Fitting a nanobody to a fungal Smr domain

This site poses a problem of mixed chemistry. Greasy helical side chains sit beside glutamines, an asparagine and exposed loop backbone, so a binder has to cover the hydrophobic parts while giving the polar groups partners to replace water.

The target is an Smr domain-containing protein from Mycena: MCTSAHEAHNLRKKDGEIDVHGLFVPEAIKKVTTALQTAILDGRKDLRVIVGKGLHSKDNRPRLRPEIMKEMERQNIPCHIHASNAGVLILTVPS

The starting nanobody is: EVQLVESGGGVVQPGGSLRLSCVASRISSGNYNMAWYRQTPGNQRDWLATIFPSLPPVYADSVKGRFTVSRDNAKNTVYLQMNSLRPEDTALYYCRDFPPLYWGQGTLVTVSS

The two are predicted to dock like this:
Amino acid sequence: MCTSAHEAHNLRKKDGEIDVHGLFVPEAIKKVTTALQTAILDGRKDLRVIVGKGLHSKDNRPRLRPEIMKEMERQNIPCHIHASNAGVLILTVPS
Amino acid sequence: EVQLVESGGGVVQPGGSLRLSCVASRISSGNYNMAWYRQTPGNQRDWLATIFPSLPPVYADSVKGRFTVSRDNAKNTVYLQMNSLRPEDTALYYCRDFPPLYWGQGTLVTVSS
């Protein structure tokens, strides 16, 4: 009984933001689309996605930012780069 | 101008089913998000479900398991299949596209014995 407040606090996530930097593209896209669905359920207007700047694409891996933006375009989700932080995307949530 | 037309409403007994349609007559691309809402008198519109071009749809808890959205891109039509209807589902049902442009006029669903 006395741990319910801790569990509620631990279940409180930073709403409206996810961090996918360092992930491979397929995993990052899955996390973004899952977070988008959660944002719709929560009635949010925006979702912030931390992608990093992609400065370390050593293995010819596709950079996260362009691949996530391409997927959002396919799903017709407005998406733009944060005005002051190129490592962050702002998605407009369907609501 | 884009026009969204809902249809398929009617009177049904509790436990019954209805299928609503939303036709988008002026959207030529066919790849758009669409959402269903409902409204009772004196209340704000409640979101029910959202359908994407290819992602799984999302449902409000109040209708999850009873309502299913689907689409026919060739007809620019989205459907709302409503099963196990309850008196509290009585409302005017609306569709809305996203990016949001317009609301339709709605189609009335009445669930009563």
């Amino acid at each position: 009984m006395c741990t319910s407040a801790h569990e509620a606090h631990n279940l409180r996530k930073k709403d409206g933001e996810i961090d996918v930097h360092g992930l491979f593209v397929p995993e990052a896209i899955k996390k973004v689309t899952t977070a988008l669905q959660t944002a719709i359920l929560d009635g949010r207007k925006d979702l912030r996605v931390i992608v990093g700047k992609g400065l370390h694409s050593k293995d010819n891996r596709p950079r996260l930012r362009p691949e996530i933006m391409k997927e959002m375009e396919r799903q017709n989700i407005p998406c733009h780069i944060h005005a002051s932080n190129a490592g962050v995307l702002i998605l407009t949530v369907p609501s | 101008e884009v026009q969204l037309v809902e249809s398929g409403g009617g009177v049904v007994q509790p436990g019954g089913s209805l299928r609503l349609s939303c036709v988008a007559s002026r959207i030529s691309s066919g790849n758009y998000n669409m959402a269903w809402y409902r409204q009772t008198p004196g209340n704000q519109r409640d979101w029910l479900a959202t359908i994407f071009p290819s992602l799984p749809p999302v449902y409000a808890d109040s209708v999850k398991g009873r309502f299913t959205v689907s689409r026919d891109n060739a007809k620019n039509t989205v459907y709302l299949q409503m099963n196990s209807l309850r008196p509290e589902d009585t409302a005017l049902y609306y569709c809305r596209d996203f990016p949001p442009l317009y609301w339709g006029q709605g189609t009335l669903v009445t669930v009563s014995s």

Everything here is computed, with structures and binding outcomes alike coming from a model and none from experiment. Residues are numbered sequentially along each chain, without an antibody numbering scheme. Each variant is built on and compared with the current lead, initially the starting design.

What happens with N33Q and S54P? The binder's Asn33 hydrogen bonds to the backbone of target Gln75 and Asn76, and its Ser54 bonds to Gln75. The modelled interaction gets much weaker, with no reliable pose. Proline has neither a hydroxyl nor a backbone NH, and glutamine may overreach, so either could be responsible.

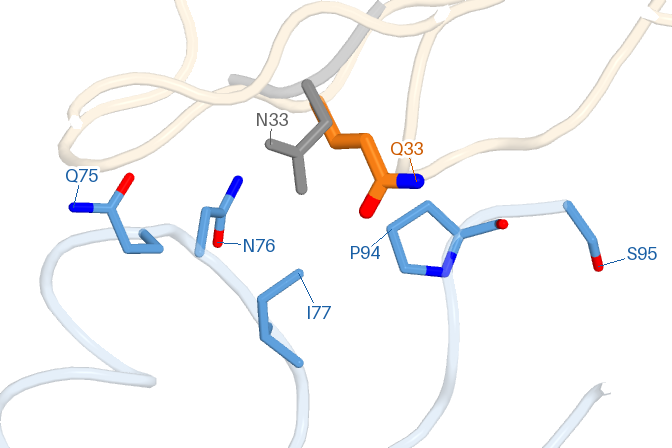
N33Q laid onto the lead's pose near target Gln75 and Asn76, with the old side chain gray, the new one orange and target residues blue. The close-ups each come from a single predicted structure, whose polar contacts are dashed; the text goes by what most predictions agree on, which may be fewer bonds.

What about S54A with P99Y? Binder Ser54 bonds to target Gln75, while Pro99 in CDR3 only grazes target Asn76 and Pro78. The pair is predicted to be very harmful. The model cannot settle on a complex, perhaps because the hydroxyl is gone or because tyrosine alters the loop.

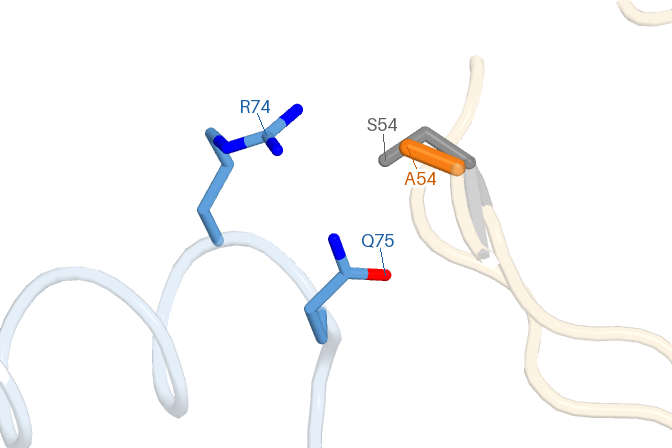
S54A beside target Arg74 and Gln75.

How do N31Q and R96S fare? In the binder, Asn31 bonds through its backbone to target Asn76, and Arg96 brushes target Ser95. They are expected to reduce affinity sharply. No dependable pose emerges, and the old contacts do little to explain why.

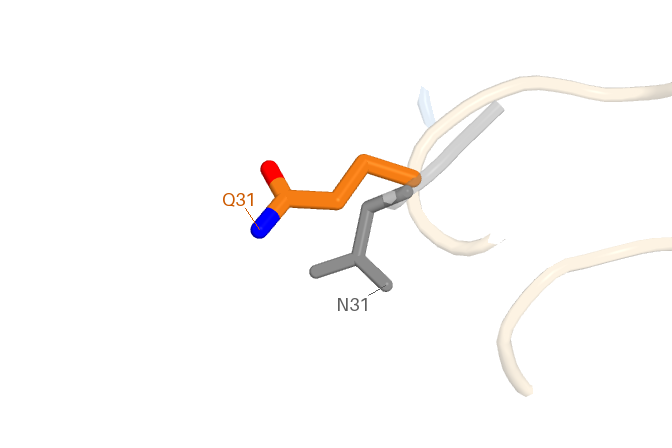
N31Q laid onto the lead's pose, with no target residue close enough to draw.

Is there room for V58L and P99Y? Binder Val58 rests against Gln37, Ile40 and Leu41 on a target helix, while Pro99 hardly reaches the target. The variant is far inferior by the score and has no convincing placement. Leucine may be too long for this patch, though tyrosine could also be at fault.

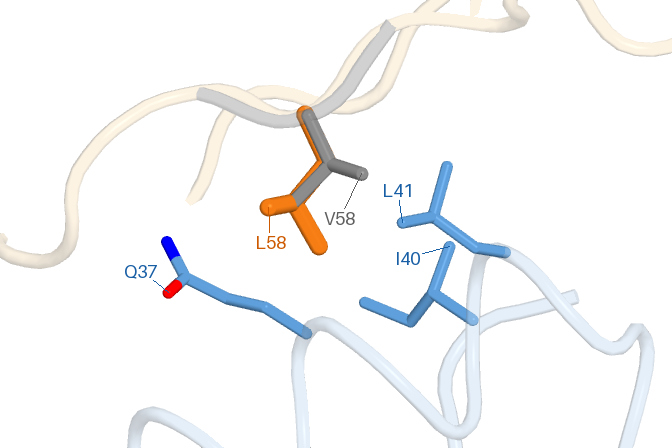
V58L laid onto the lead's pose by target Gln37, Ile40 and Leu41.

What do S54L and F98K do? Binder Ser54 bonds to target Gln75, and Phe98 lies across target Pro78, Thr92, Val93 and Pro94. The substitutions are predicted to destabilize the complex severely, leaving its geometry uncertain. Losing a hydroxyl and putting a charge on a mostly nonpolar surface are both plausible costs.

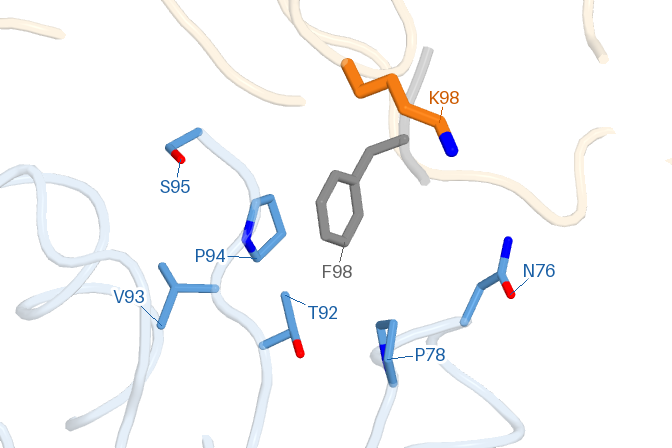
F98K laid onto the lead's pose near target Pro78, Thr92, Val93 and Pro94.

How does the site respond to N33S and L55S? Binder Asn33 bonds to the target's loop backbone, while Leu55 covers target Thr33 and Gln75 and makes a backbone bond to the latter. The modelled interaction weakens greatly, and no pose is trustworthy. Serine may be too small to do either job.

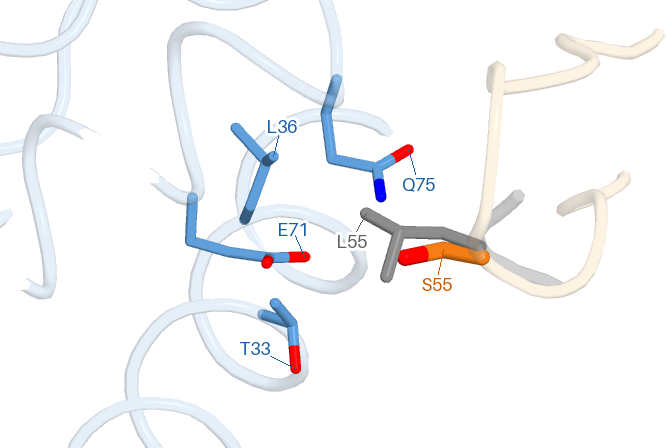
L55S laid onto the lead's pose near target Thr33 and Gln75.

What comes of Y32L and T50I? Binder Tyr32 skims target Asn76, and Thr50 skims target Ile40 and Pro94. The result is inferior by the score. Ile50 now presses against Pro94 while Leu32 stays marginal, so the contacts leave the decline unexplained.

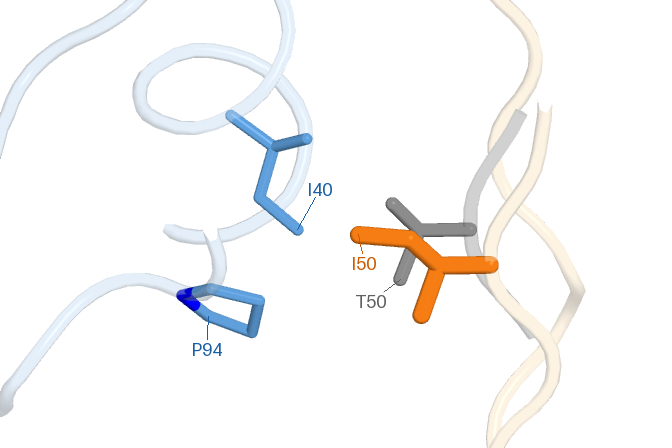
T50I beside target Ile40 and Pro94.

Where do F52R and S54L lead? Binder Phe52 sits against target Ile40 and Ile77, with Ser54 bonded to Gln75 nearby. A large drop in affinity is expected, and the model finds no firm arrangement. Charged arginine probably suits the isoleucines poorly, but the serine is lost too.

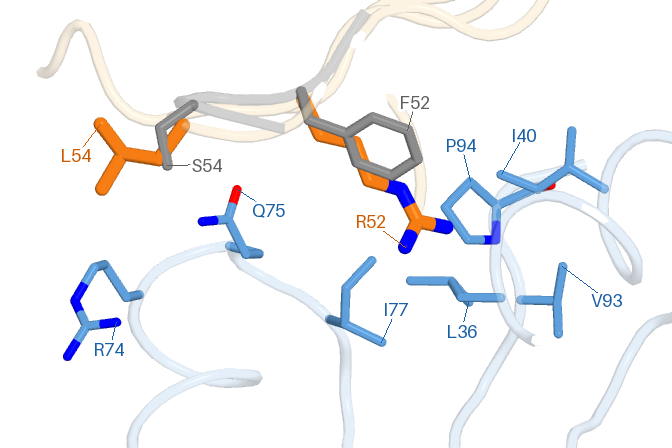
F52R and S54L laid onto the lead's pose near target Ile40, Gln75 and Ile77.

What about Y59R and F98Y? Binder Tyr59 just reaches target Leu41, and Phe98 covers the patch around target Pro94. These are predicted to be strongly harmful. Without a credible pose, the new charge cannot be separated from the added hydroxyl.

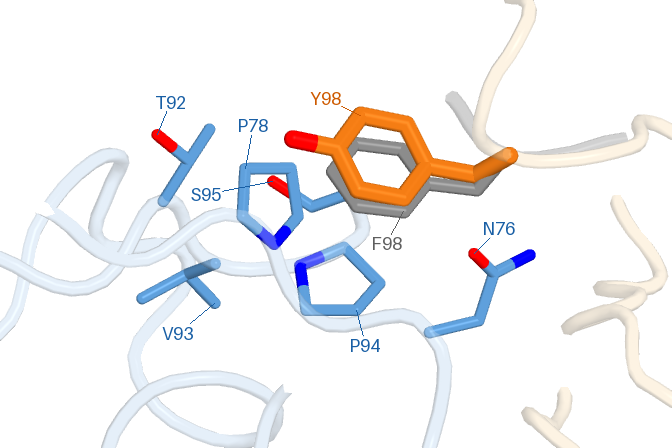
F98Y near target Pro78, Thr92, Val93 and Pro94.

How do P56I and V58L play out in CDR2? Binder Pro56 bonds through its backbone to target Gln37, and Val58 meets the same helix. The modelled interaction gets weaker. The nanobody adopts a different pose, with Leu58 against target Lys30 and Thr33 and Ile56 grazing Lys30, suggesting that the pair fits the original position poorly.

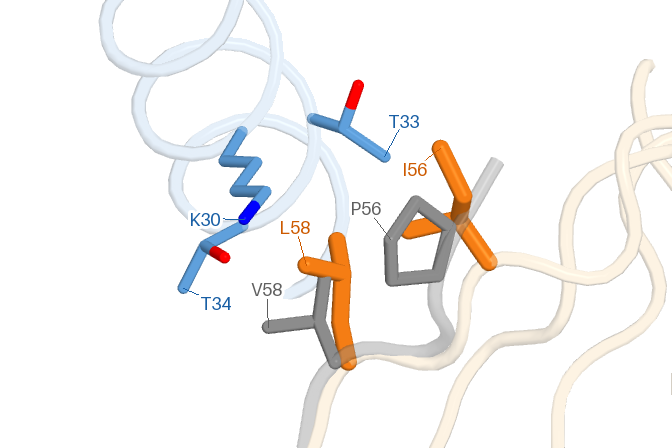
V58L and P56I, with the old binder laid onto the new pose, near target Lys30, Thr33 and Thr34.

What follows from P53Y and R96L? Binder Pro53 leans on target Gln75, and Arg96 lightly contacts target Ser95. The variant is predicted to destabilize the complex greatly and has no well-defined pose. Tyrosine may crowd the target, or losing arginine may unsettle CDR3.

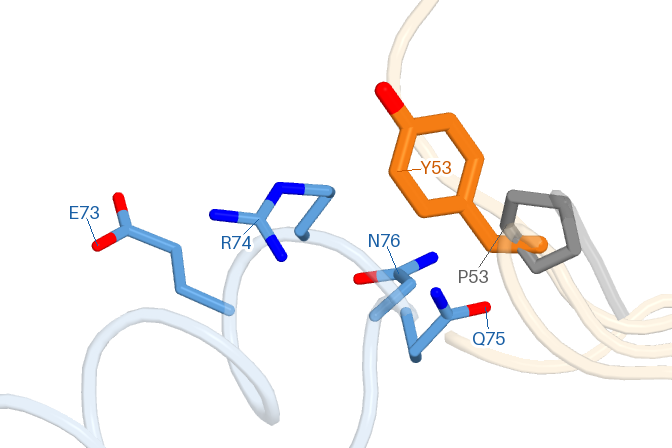
P53Y laid onto the lead's pose near target Arg74, Gln75 and Asn76.

And N31A with V58L? Binder Asn31 makes its backbone bond to target Asn76, and Val58 sits on the helix. This is far inferior by the score, again without a reliable pose. Alanine could in principle keep a backbone bond, which casts some suspicion on leucine.

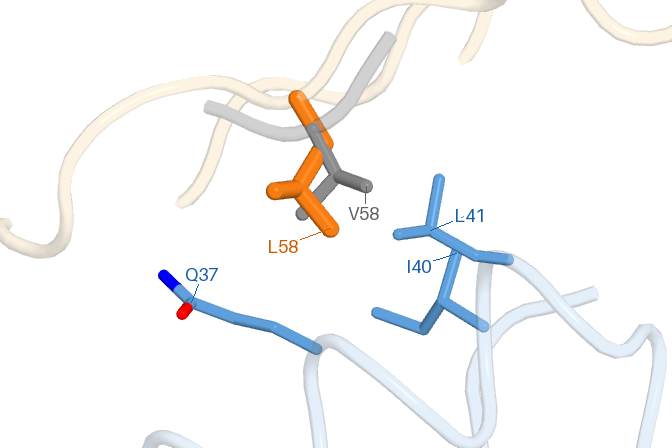
V58L beside target Gln37, Ile40 and Leu41.

What do N33P and P56L bring? Binder Asn33 bonds to the backbone of target Gln75 and Asn76, and Pro56 to target Gln37. The modelled interaction gets stronger, and this variant becomes the current lead. Pro33 nestles against target Asn76 and Pro94, binder Tyr32 settles onto Asn76, and Leu56 keeps the Gln37 bond, although Leu55 loses its backbone bond to Gln75. Proline's compact ring may supply a fit that glutamine and serine could not, but Leu56 may share the credit.

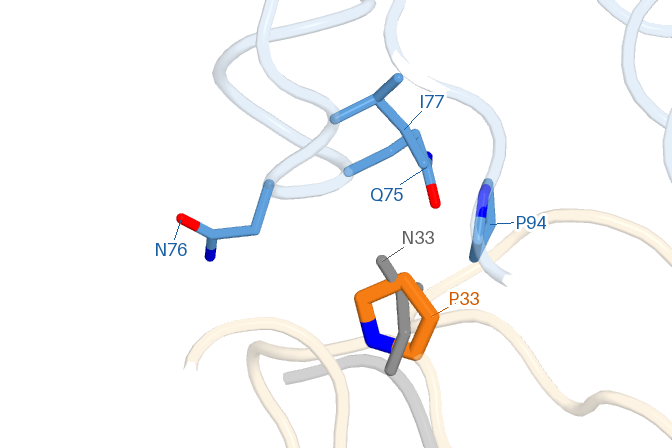
N33P near target Gln75, Asn76, Ile77 and Pro94.

How does this lead take R96T and F98Y? Its Arg96 now bonds to the backbone of target Ser95, and Phe98 still covers the Pro94 patch. The pair is expected to reduce affinity steeply, with no secure pose. Threonine is probably too short to keep that bond, and tyrosine may also fit poorly.

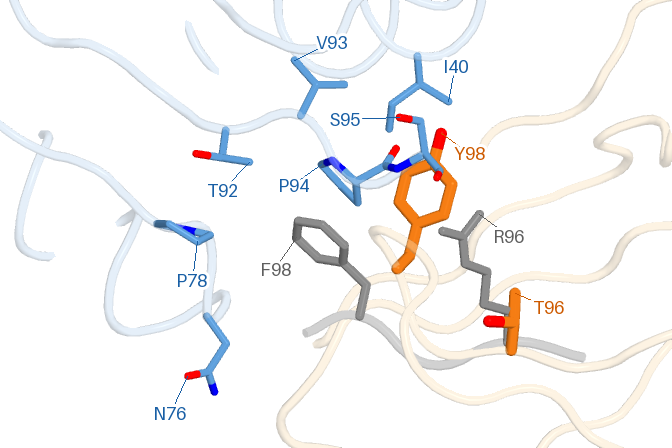
F98Y and R96T laid onto the lead's pose near target Pro78, Pro94 and Ser95.

What about Y32W and S54L? Binder Tyr32 rests on target Asn76, and Ser54 remains bonded to Gln75. They are predicted to be very harmful, and the model cannot place the nanobody with confidence. The missing hydroxyl is a recurring suspect, though tryptophan's bulk could contribute.

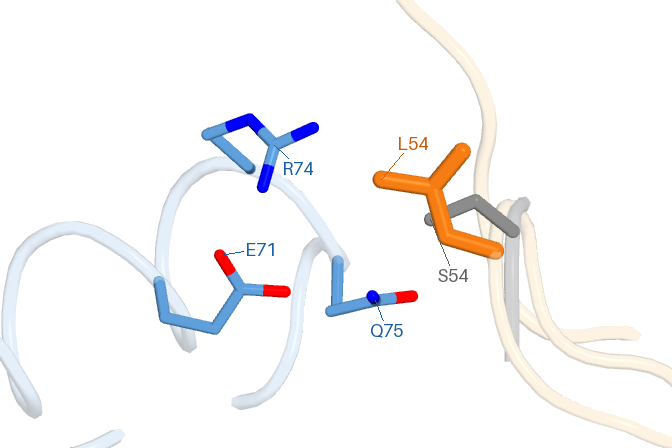
S54L near target Glu71, Arg74 and Gln75.

What results from P53V and F98Q? Binder Pro53 touches target Gln75, and Phe98 spans target Pro78, Thr92, Val93 and Pro94. The variant is predicted to stabilize the complex and becomes the current lead. Val53 keeps the Gln75 contact, Gln98 lies against Pro94 and bonds to the backbone of target Ser95, and binder Tyr37 closes onto Ser95. A neutral amide may suit this exposed backbone better than lysine or an aromatic ring, although valine's part is not isolated.

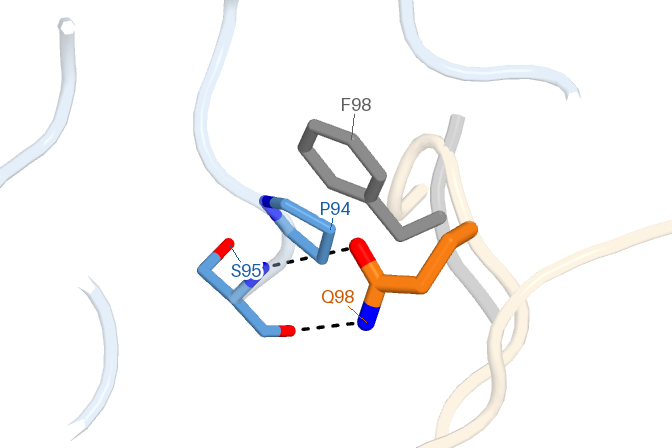
F98Q, with the old binder laid onto the new pose, beside target Pro94 and Ser95.

How do V58L and P99Y behave in this setting? Binder Val58 contacts target Gln37 and Leu41, while Pro99 has no lasting contact. The modelled interaction gets much weaker. Tyr99 reaches target Pro78, but Leu58 keeps only Gln37. The binder also loses Thr50's contact with Ile40, Phe52's with Gln37 and Leu56's bond to Gln37, suggesting that leucine pries CDR2 off the helix.

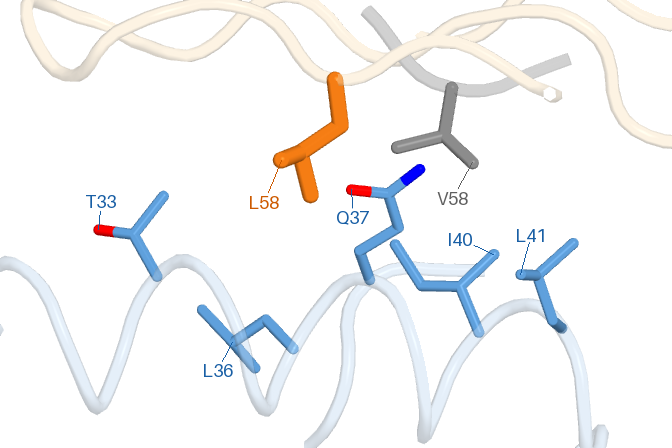
V58L near target Gln37, Ile40 and Leu41.

The best design carries N33P, P53V, P56L and F98Q. It is far superior to the start by the score, though its predicted interface is only moderately confident.

Its sequence is: EVQLVESGGGVVQPGGSLRLSCVASRISSGNYPMAWYRQTPGNQRDWLATIFVSLLPVYADSVKGRFTVSRDNAKNTVYLQMNSLRPEDTALYYCRDQPPLYWGQGTLVTVSS

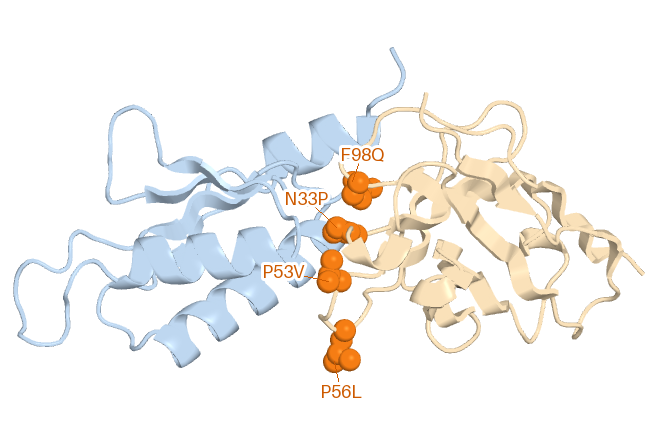
The final complex, with the target pale blue, the binder pale orange and side chains that differ from the start as orange spheres.

Against the target's Gln37, Ile40 and Leu41, the predictions favor a close, largely hydrophobic face made of binder Trp47, Thr50, Phe52 and Val58, with Leu56 bonding through its backbone. Around target Gln75 and Asn76, they favor a small hydrogen-bonding Ser54, aliphatic residues at 53 and 55, and Pro33 beside Tyr32 and the backbone bond from Asn31. At target Pro94 and Ser95, they favor neutral hydrogen-bonding partners, namely binder Gln98 and Tyr37.

The predictions disfavor replacing the binder's Ser54 or Arg96, lengthening Val58 to leucine, putting tyrosine at 53, 98 or 99, and introducing positive charge at 52 or 98. Because every substitution came with a partner, these are patterns across pairs, and most convincing where they recur, as at Ser54 and Val58.